Side-chain swaps in a minibinder against acylphosphatase

The target is acylphosphatase from Secundilactobacillus.

Target sequence: MSAYQLTVYGRVQGVGFRWSTLRLATEMKMAGTVKNLLDGSVQIVIEGPEEKIAVFIEKLEHNLTPFAKVSSIDKQPIPNQNLTDFQIID

Starting binder sequence: DEFTQRGENGEVYTEKEILKMITPPNPSPKKEFLKSKKLRSLVRKVKKAMKNRDEKKVGKYLKKFFIEVDKQF

Co-folded model of the target and the binder:
Amino acid sequence: MSAYQLTVYGRVQGVGFRWSTLRLATEMKMAGTVKNLLDGSVQIVIEGPEEKIAVFIEKLEHNLTPFAKVSSIDKQPIPNQNLTDFQIID
Amino acid sequence: DEFTQRGENGEVYTEKEILKMITPPNPSPKKEFLKSKKLRSLVRKVKKAMKNRDEKKVGKYLKKFFIEVDKQF
Repeated sequence: MSAYQLTVYGRVQGVGFRWSTLRLATEMKMAGTVKNLLDGSVQIVIEGPEEKIAVFIEKLEHNLTPFAKVSSIDKQPIPNQNLTDFQIID
Repeated sequence: DEFTQRGENGEVYTEKEILKMITPPNPSPKKEFLKSKKLRSLVRKVKKAMKNRDEKKVGKYLKKFFIEVDKQF
């Protein structure tokens, strides 16, 4: 089990990206959080097996909403947070 | 045969995928979603537009839905 903090850049605020990220994580049965940052990016905490995290990131880059466009994702390892669900946070 | 919608990002989406996008995900935001008459109205408009195979209206109302959901959540 691994945990990462992802910072997602692009046209990702005001386009339903957090809502769709919550849906994706829930479908994949992954725990974590998602929030908007003041610089216009989206911060995600995601926990799970490395293989599932790789699939989650690949899906973030494509097809989440018709109106979002991801430019890049920074990935930083973090300690496991022992989260039990996925939530949109402030 | 099957309704499809092209996004502004160039991707193509099926009716099933669009229906999933506008359904509240499991329970965390569901209570607040059900309280919003505006979100429920936009869901109905997207569904009606898909039933009528009106791609322009689907795009219009789906975009409004995402703007509104981003304001509320």

All structures and outcomes here are computed by a structural model, so the effects are likely but have not been measured.

What happens when the starting binder takes isoleucine in place of Thr4, phenylalanine in place of Glu11 and serine in place of Thr23? Thr4 has no steady target contact, Glu11 packs against target Asn63, and the backbone of Thr23 hydrogen-bonds to target Arg23.

Result: Predicted affinity is about the same, and the starting design remains the current lead. Both contacts persist, and binder Ile4 adds none. A backbone bond probably depends little on the side chain.

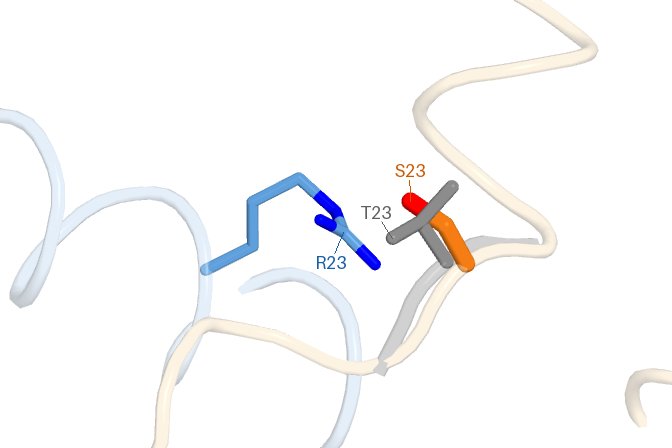
Serine in place of binder Thr23 near target Arg23, with the old side chain gray, the new one orange and the target blue. The close-ups each come from a single predicted structure, whose polar contacts are dashed; the text goes by what most predictions agree on, which may be fewer bonds.

How does the binder fare with phenylalanine in place of Gln5 and lysine in place of Ile67? Gln5, on the first strand, makes no lasting contact, while Ile67, on the fourth helix, only grazes target Gly14.

Result: Computed binding goes up, and this candidate becomes the current lead. Binder Phe5 packs against target Pro66 and Phe67, while binder Lys67 still just grazes Gly14. Binder Phe66 also reaches Pro66, though binder Tyr13 loses a hydrogen bond to target Thr65. Covering the nonpolar patch with a ring is a plausible benefit, but neither swap is tested alone.

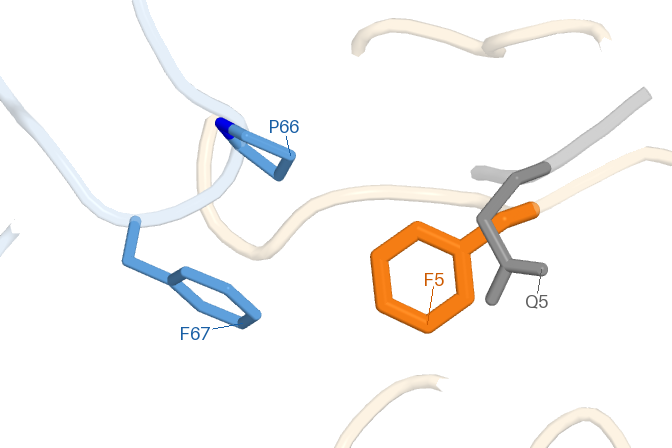
Phenylalanine in place of binder Gln5, with target Pro66 and Phe67.

What follows from alanine in place of binder Glu8 and serine in place of binder Asp70? Glu8 forms a salt bridge with target Arg11, packs on target Phe67 and bonds backbone to backbone with target Pro66. Asp70, on the fourth helix, hydrogen-bonds to the backbone of target Gly14, Val15 and Gly16, and its own backbone bonds to target Arg18.

Result: The pair is predicted to impair binding severely and is dropped. Ala8 keeps only its backbone bond, and Ser70 loses the bonds to Gly14 and Val15. A short, neutral hydroxyl probably fits the loop's backbone NH groups less well than a carboxylate, though the losses at Glu8 may also matter.

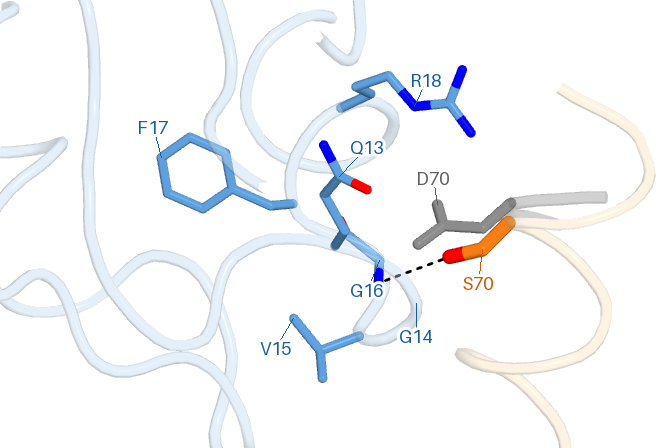
Serine in place of binder Asp70, with target Gln13 through Arg18.

What about phenylalanine in place of binder Lys63, with asparagine in place of binder Asp70? Lys63 lies against target Phe67, and Asp70 holds the target's Gly14 to Gly16 loop.

Result: This candidate ranks worse, so the current lead stands. Phe63 still meets target Phe67, but Asn70 leaves the loop and bonds to target Arg18. Binder Phe5 loses target Phe67, while binder Asn9 and Tyr13 gain hydrogen bonds. Asparagine has aspartate's shape without its charge, which suggests the charge matters, although both swaps could contribute.

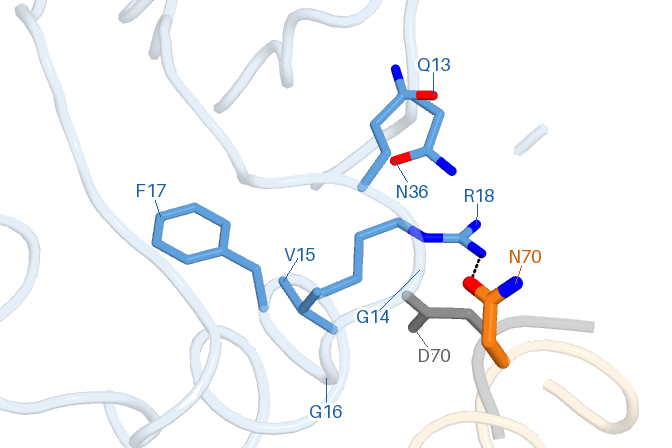
Asparagine in place of binder Asp70, with target Gln13 through Arg18 and Asn36.

What is the effect of tyrosine in place of Phe73, the binder's C-terminal residue, which rests on target Trp19?

Result: Predicted affinity is lower, and phenylalanine stays. Tyr73 still packs on Trp19 and adds a bond from its backbone to target Arg18, so the contacts do not explain the decline.

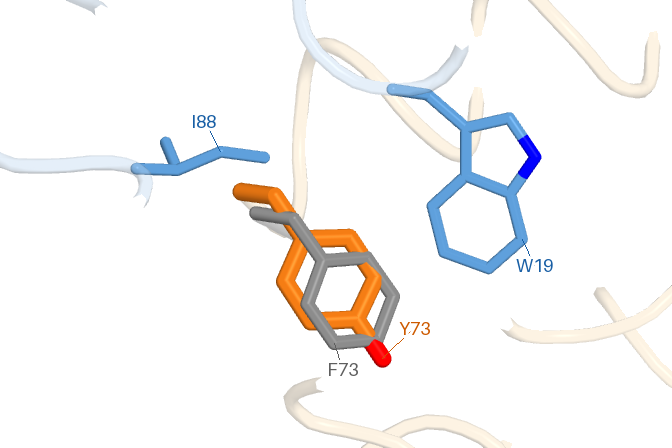
Tyrosine in place of binder Phe73, with target Trp19 and Ile88.

How does the binder respond to alanine in place of Pro25, tyrosine in place of Lys63 and histidine in place of Lys67? Pro25, in a loop, lies across target Trp19, Leu22 and Arg23. Lys63 packs on target Phe67, and Lys67 brushes target Gly14.

Result: The combination is expected to hurt and is not kept. Ala25 packs on target Leu22 and Thr26 instead, binder Phe66 picks up target Trp19, and the other swaps preserve their contacts. Both lysines lose their charge as well, so the cause cannot be assigned to one position.

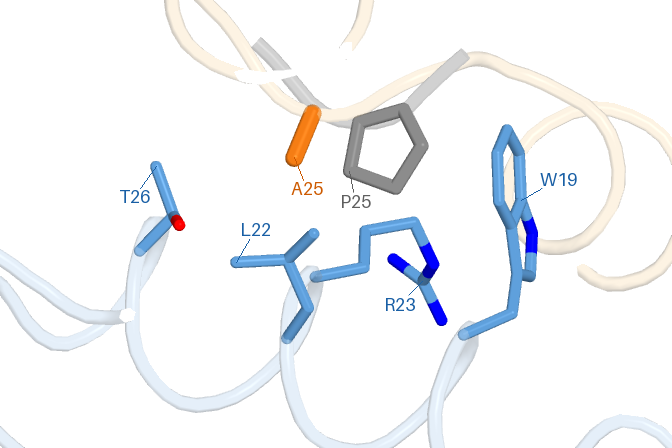
Alanine in place of binder Pro25, with target Trp19, Leu22, Arg23 and Thr26.

What does alanine in place of Pro29 do? This proline, in the binder's second helix, packs against target Trp19 and Leu22.

Result: The swap is predicted to improve binding and joins the current lead. Ala29 makes only light contact with Trp19, and binder Phe33 loses its packing there too, so the contacts do not account for the gain. Removing the rigid ring may let the helix settle more comfortably.

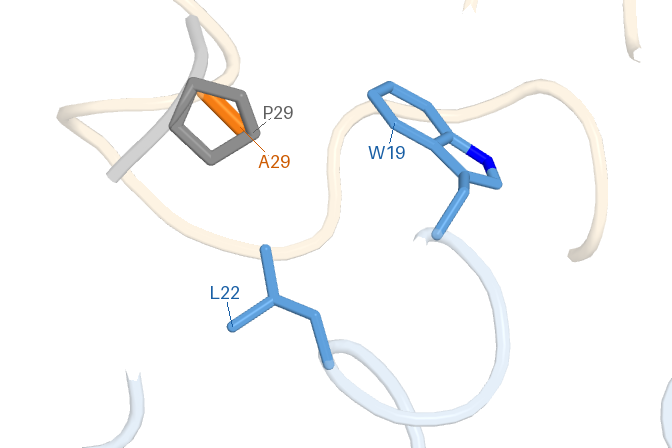
Alanine in place of binder Pro29, with target Trp19 and Leu22.

What comes of glycine in place of binder Glu11, phenylalanine in place of binder Tyr13 and threonine in place of binder Asn26? On the second strand, Glu11 packs on target Asn63 and Tyr13 on target Pro66. Asn26, in a loop, skims target Leu22 and Thr26.

Result: Predicted affinity is higher, and all three swaps are carried forward. Gly11 hardly touches Asn63, but Phe13 covers target Asn63, Thr65 and Pro66. The binder's new Thr26 packs on target Leu22 and Thr26, and binder Asn9 gains hydrogen bonds to target Asn63 and the backbone of target Ala68. The swaps may jointly allow a closer fit, but their shares are unknown.

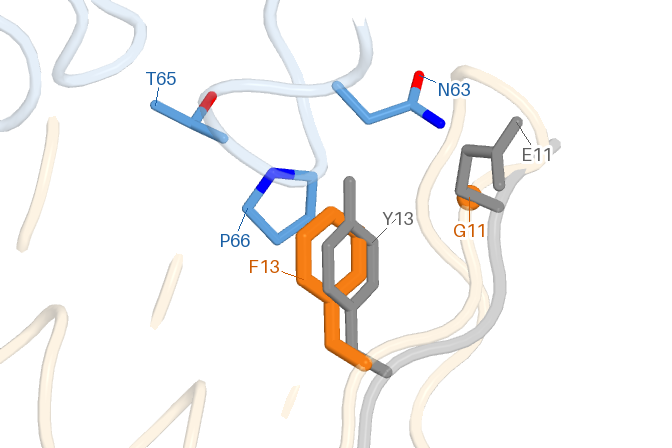
Phenylalanine in place of binder Tyr13 and glycine in place of binder Glu11, with target Asn63, Thr65 and Pro66.

How does isoleucine in place of binder Phe66 perform? From the fourth helix, this ring touches target Val15, Gly16, Thr65, Pro66 and Phe67.

Result: Computed binding goes down, and the current lead keeps its phenylalanine. Ile66 retains only Val15 and Phe67, and binder Asn9 and Pro24 lose some packing. The smaller, branched side chain probably cannot span both target loops as fully as the flat ring.

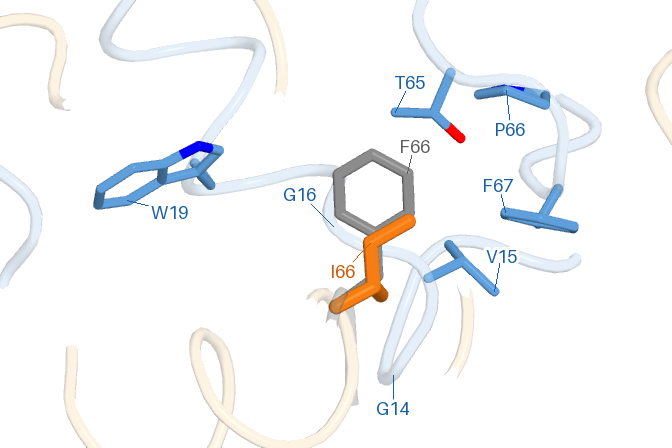
Isoleucine in place of binder Phe66, with target Gly14 through Gly16, Trp19 and Thr65 through Phe67.

What happens with glutamate in place of binder Phe13, leucine in place of binder Ile22 and lysine in place of binder Ala29? Phe13 covers target Asn63, Thr65 and Pro66, Ile22 has no regular target contact, and Ala29 lightly touches target Trp19 and Leu22.

Result: The set ranks worse and is discarded. Glu13 keeps only Pro66, Lys29 packs on target Leu22, and binder Leu22 stays out of contact. Polar contacts appear elsewhere, but binder Pro24 and Phe66 lose packing. Trading a well-packed ring for a charge is a plausible cost, though it is not isolated.

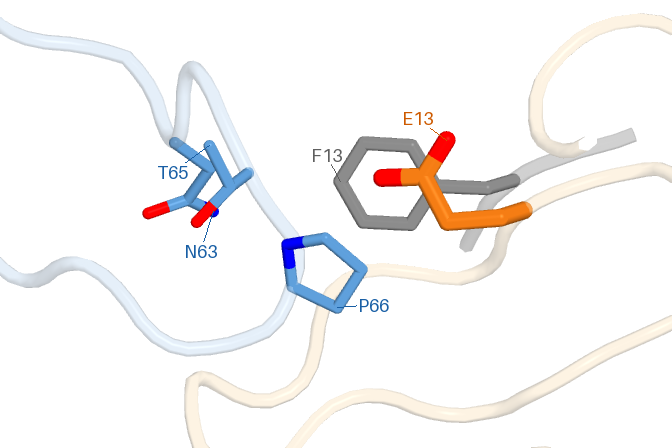
Glutamate in place of binder Phe13, with target Asn63, Thr65 and Pro66.

How does the binder do with leucine in place of Pro24, isoleucine in place of Phe65 and isoleucine in place of Val69? All three original residues pack against target Trp19, the first from a loop and the others from the fourth helix.

Result: Predicted affinity is far lower, so the current lead is unchanged. Leu24 and Ile69 still touch Trp19, but Ile65 loses the target, and new contacts from binder Glu8 and Phe73 do not compensate. The pocket around the tryptophan may be sensitive to shape, since the swaps are all nonpolar.

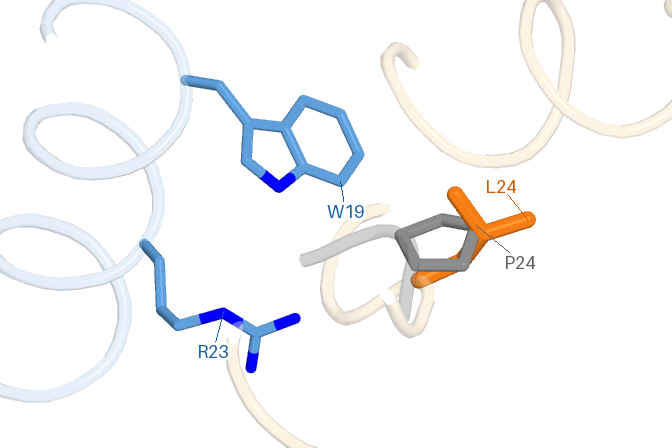
Leucine in place of binder Pro24, with target Trp19 and Arg23.

What is the outcome of asparagine in place of binder Lys63 and aspartate in place of binder Phe73? Lys63 packs on target Phe67, and Phe73 on target Trp19.

Result: These swaps are expected to hurt and are left behind. Asn63 of the binder still touches Phe67, while Asp73 leaves Trp19 for a salt bridge with target Arg18. That ion pair may be worth less than ring packing, although the lysine swap could share the blame.

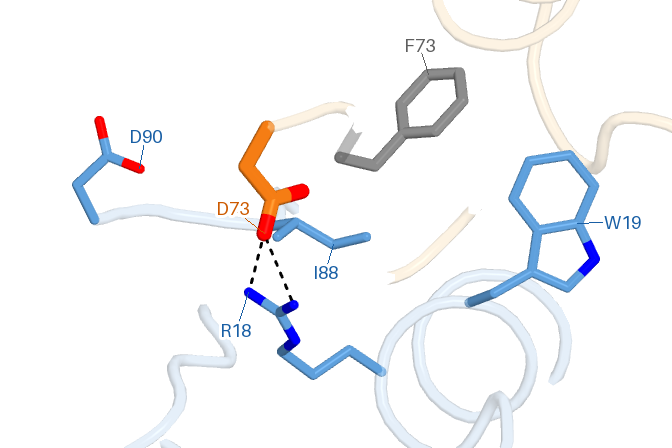
Aspartate in place of binder Phe73, with target Arg18, Trp19, Ile88 and Asp90.

What about serine in place of binder Asn9 and tryptophan in place of binder Thr23? Asn9, in a loop, hydrogen-bonds to target Asn63 and the backbone of target Thr65, Pro66 and Ala68. Thr23 bonds through its backbone to target Arg23.

Result: Computed binding holds roughly steady, and the current lead stays. Trp23 keeps the backbone bond, Ser9 makes only glancing contacts, and binder Glu8 gains a salt bridge with target Arg11. Asn9's bonds may matter less than they appear to, or other changes may offset their loss.

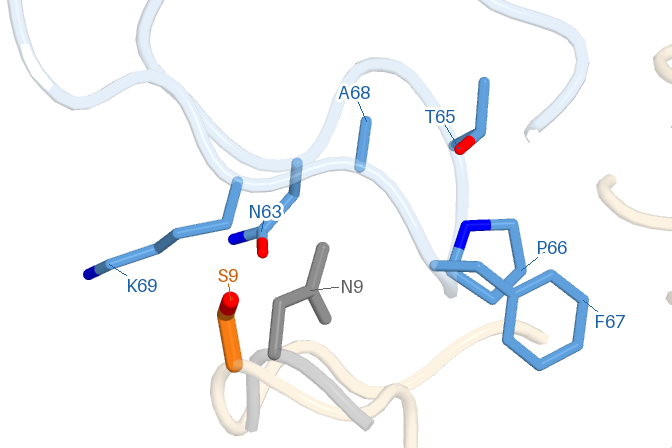
Serine in place of binder Asn9, with target Asn63 and Thr65 through Lys69.

What follows from methionine in place of binder Asn9 and lysine in place of binder Pro25? Asn9 bonds to the target loop running from Asn63 to Ala68, and Pro25 packs on target Trp19, Leu22 and Arg23.

Result: The pair is predicted to impair binding and is set aside. Met9 packs only on target Lys69, and Lys25 only on target Arg23. Binder Lys20 and Thr23 lose contacts with Arg23, and Lys20 loses its salt bridge to target Glu27. A positive charge beside the arginine may unsettle this edge, but the methionine could also contribute.

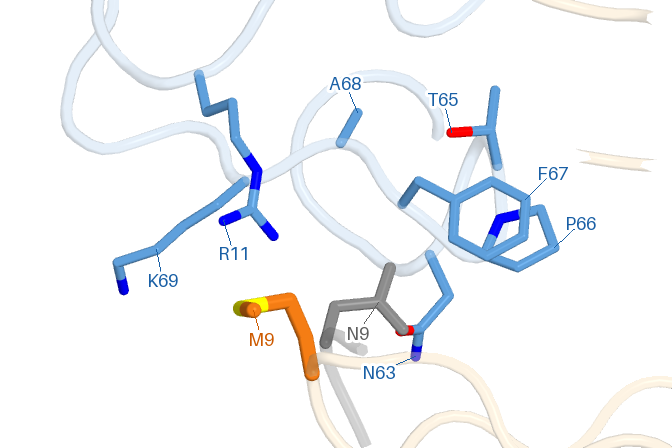
Methionine in place of binder Asn9, with target Arg11, Asn63 and Thr65 through Lys69.

What does lysine in place of binder Asp70 do on its own? The aspartate hydrogen-bonds to the backbone of target Gly14, Val15 and Gly16, and through its own backbone to target Arg18.

Result: Computed binding goes down sharply, and aspartate is retained. Lys70 packs on Gly14 but makes none of those bonds. The loop's NH groups probably favor an anion, and a long cation near Arg18 suits them poorly. This fits the earlier serine and asparagine candidates too.

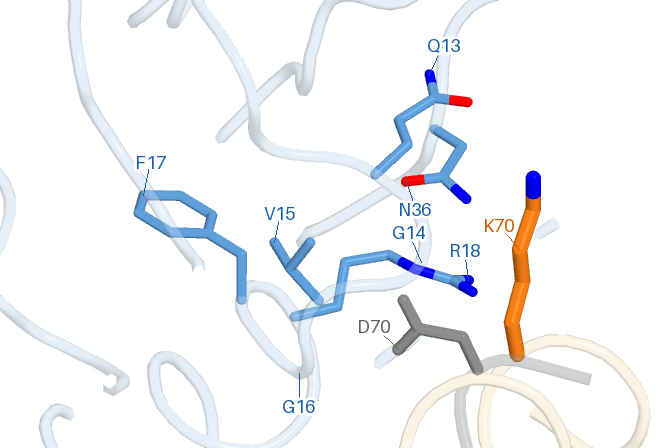
Lysine in place of binder Asp70, with target Gln13 through Arg18 and Asn36.

What is the effect of alanine in place of binder Pro25 by itself? The proline packs on target Trp19, Leu22 and Arg23.

Result: The candidate ranks about the same, and proline stays. Ala25 loses Trp19 but keeps Leu22 and Arg23, while the backbone of binder Pro24 gains a bond to Arg23. The ring seems dispensable here, so the earlier decline with Ala25 may have come from the accompanying lysine swaps, although that was a different lead.

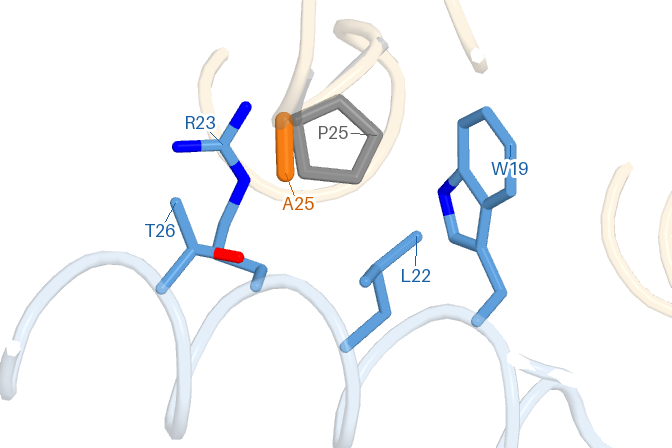
Alanine in place of binder Pro25, with target Trp19, Leu22, Arg23 and Thr26.

The best design overall carries Phe5, Gly11, Phe13, Thr26, Ala29 and Lys67. It ranks far better than the start, and its interface is predicted with confidence.

Final binder sequence: DEFTFRGENGGVFTEKEILKMITPPTPSAKKEFLKSKKLRSLVRKVKKAMKNRDEKKVGKYLKKFFKEVDKQF

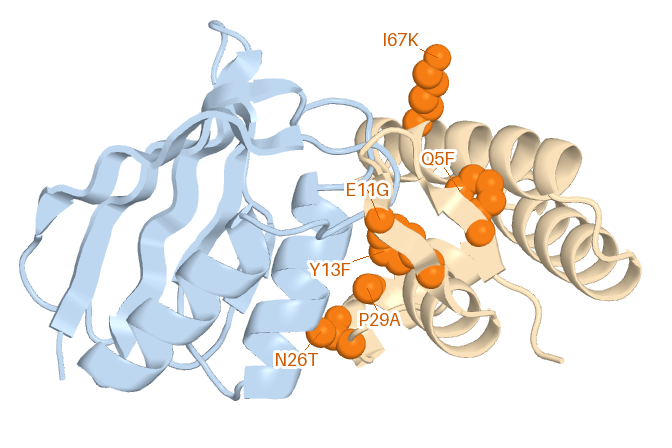
The whole final complex, with the target pale blue, the binder pale orange and side chains that differ from the start as orange spheres.

Against this target, the predictions favor aspartate at binder position 70, facing the backbone of target Gly14 to Gly16, and phenylalanine at binder position 66, spanning that loop and target Thr65 to Phe67. Single swaps support both choices. Grouped swaps also point to phenylalanines at binder positions 5 and 13, around target Pro66. Target Trp19 appears to want a close-fitting nonpolar surround, supplied by binder Pro24, Phe65, Val69 and Phe73, with alanine preferred to proline at nearby position 29.

Binder position 23 looks tolerant because it bonds through its backbone, and position 25 accepts alanine. The predictions argue against removing or reversing the charge at binder position 70, shrinking the ring at 66, making 73 more polar, or reshaping several residues around target Trp19 at once.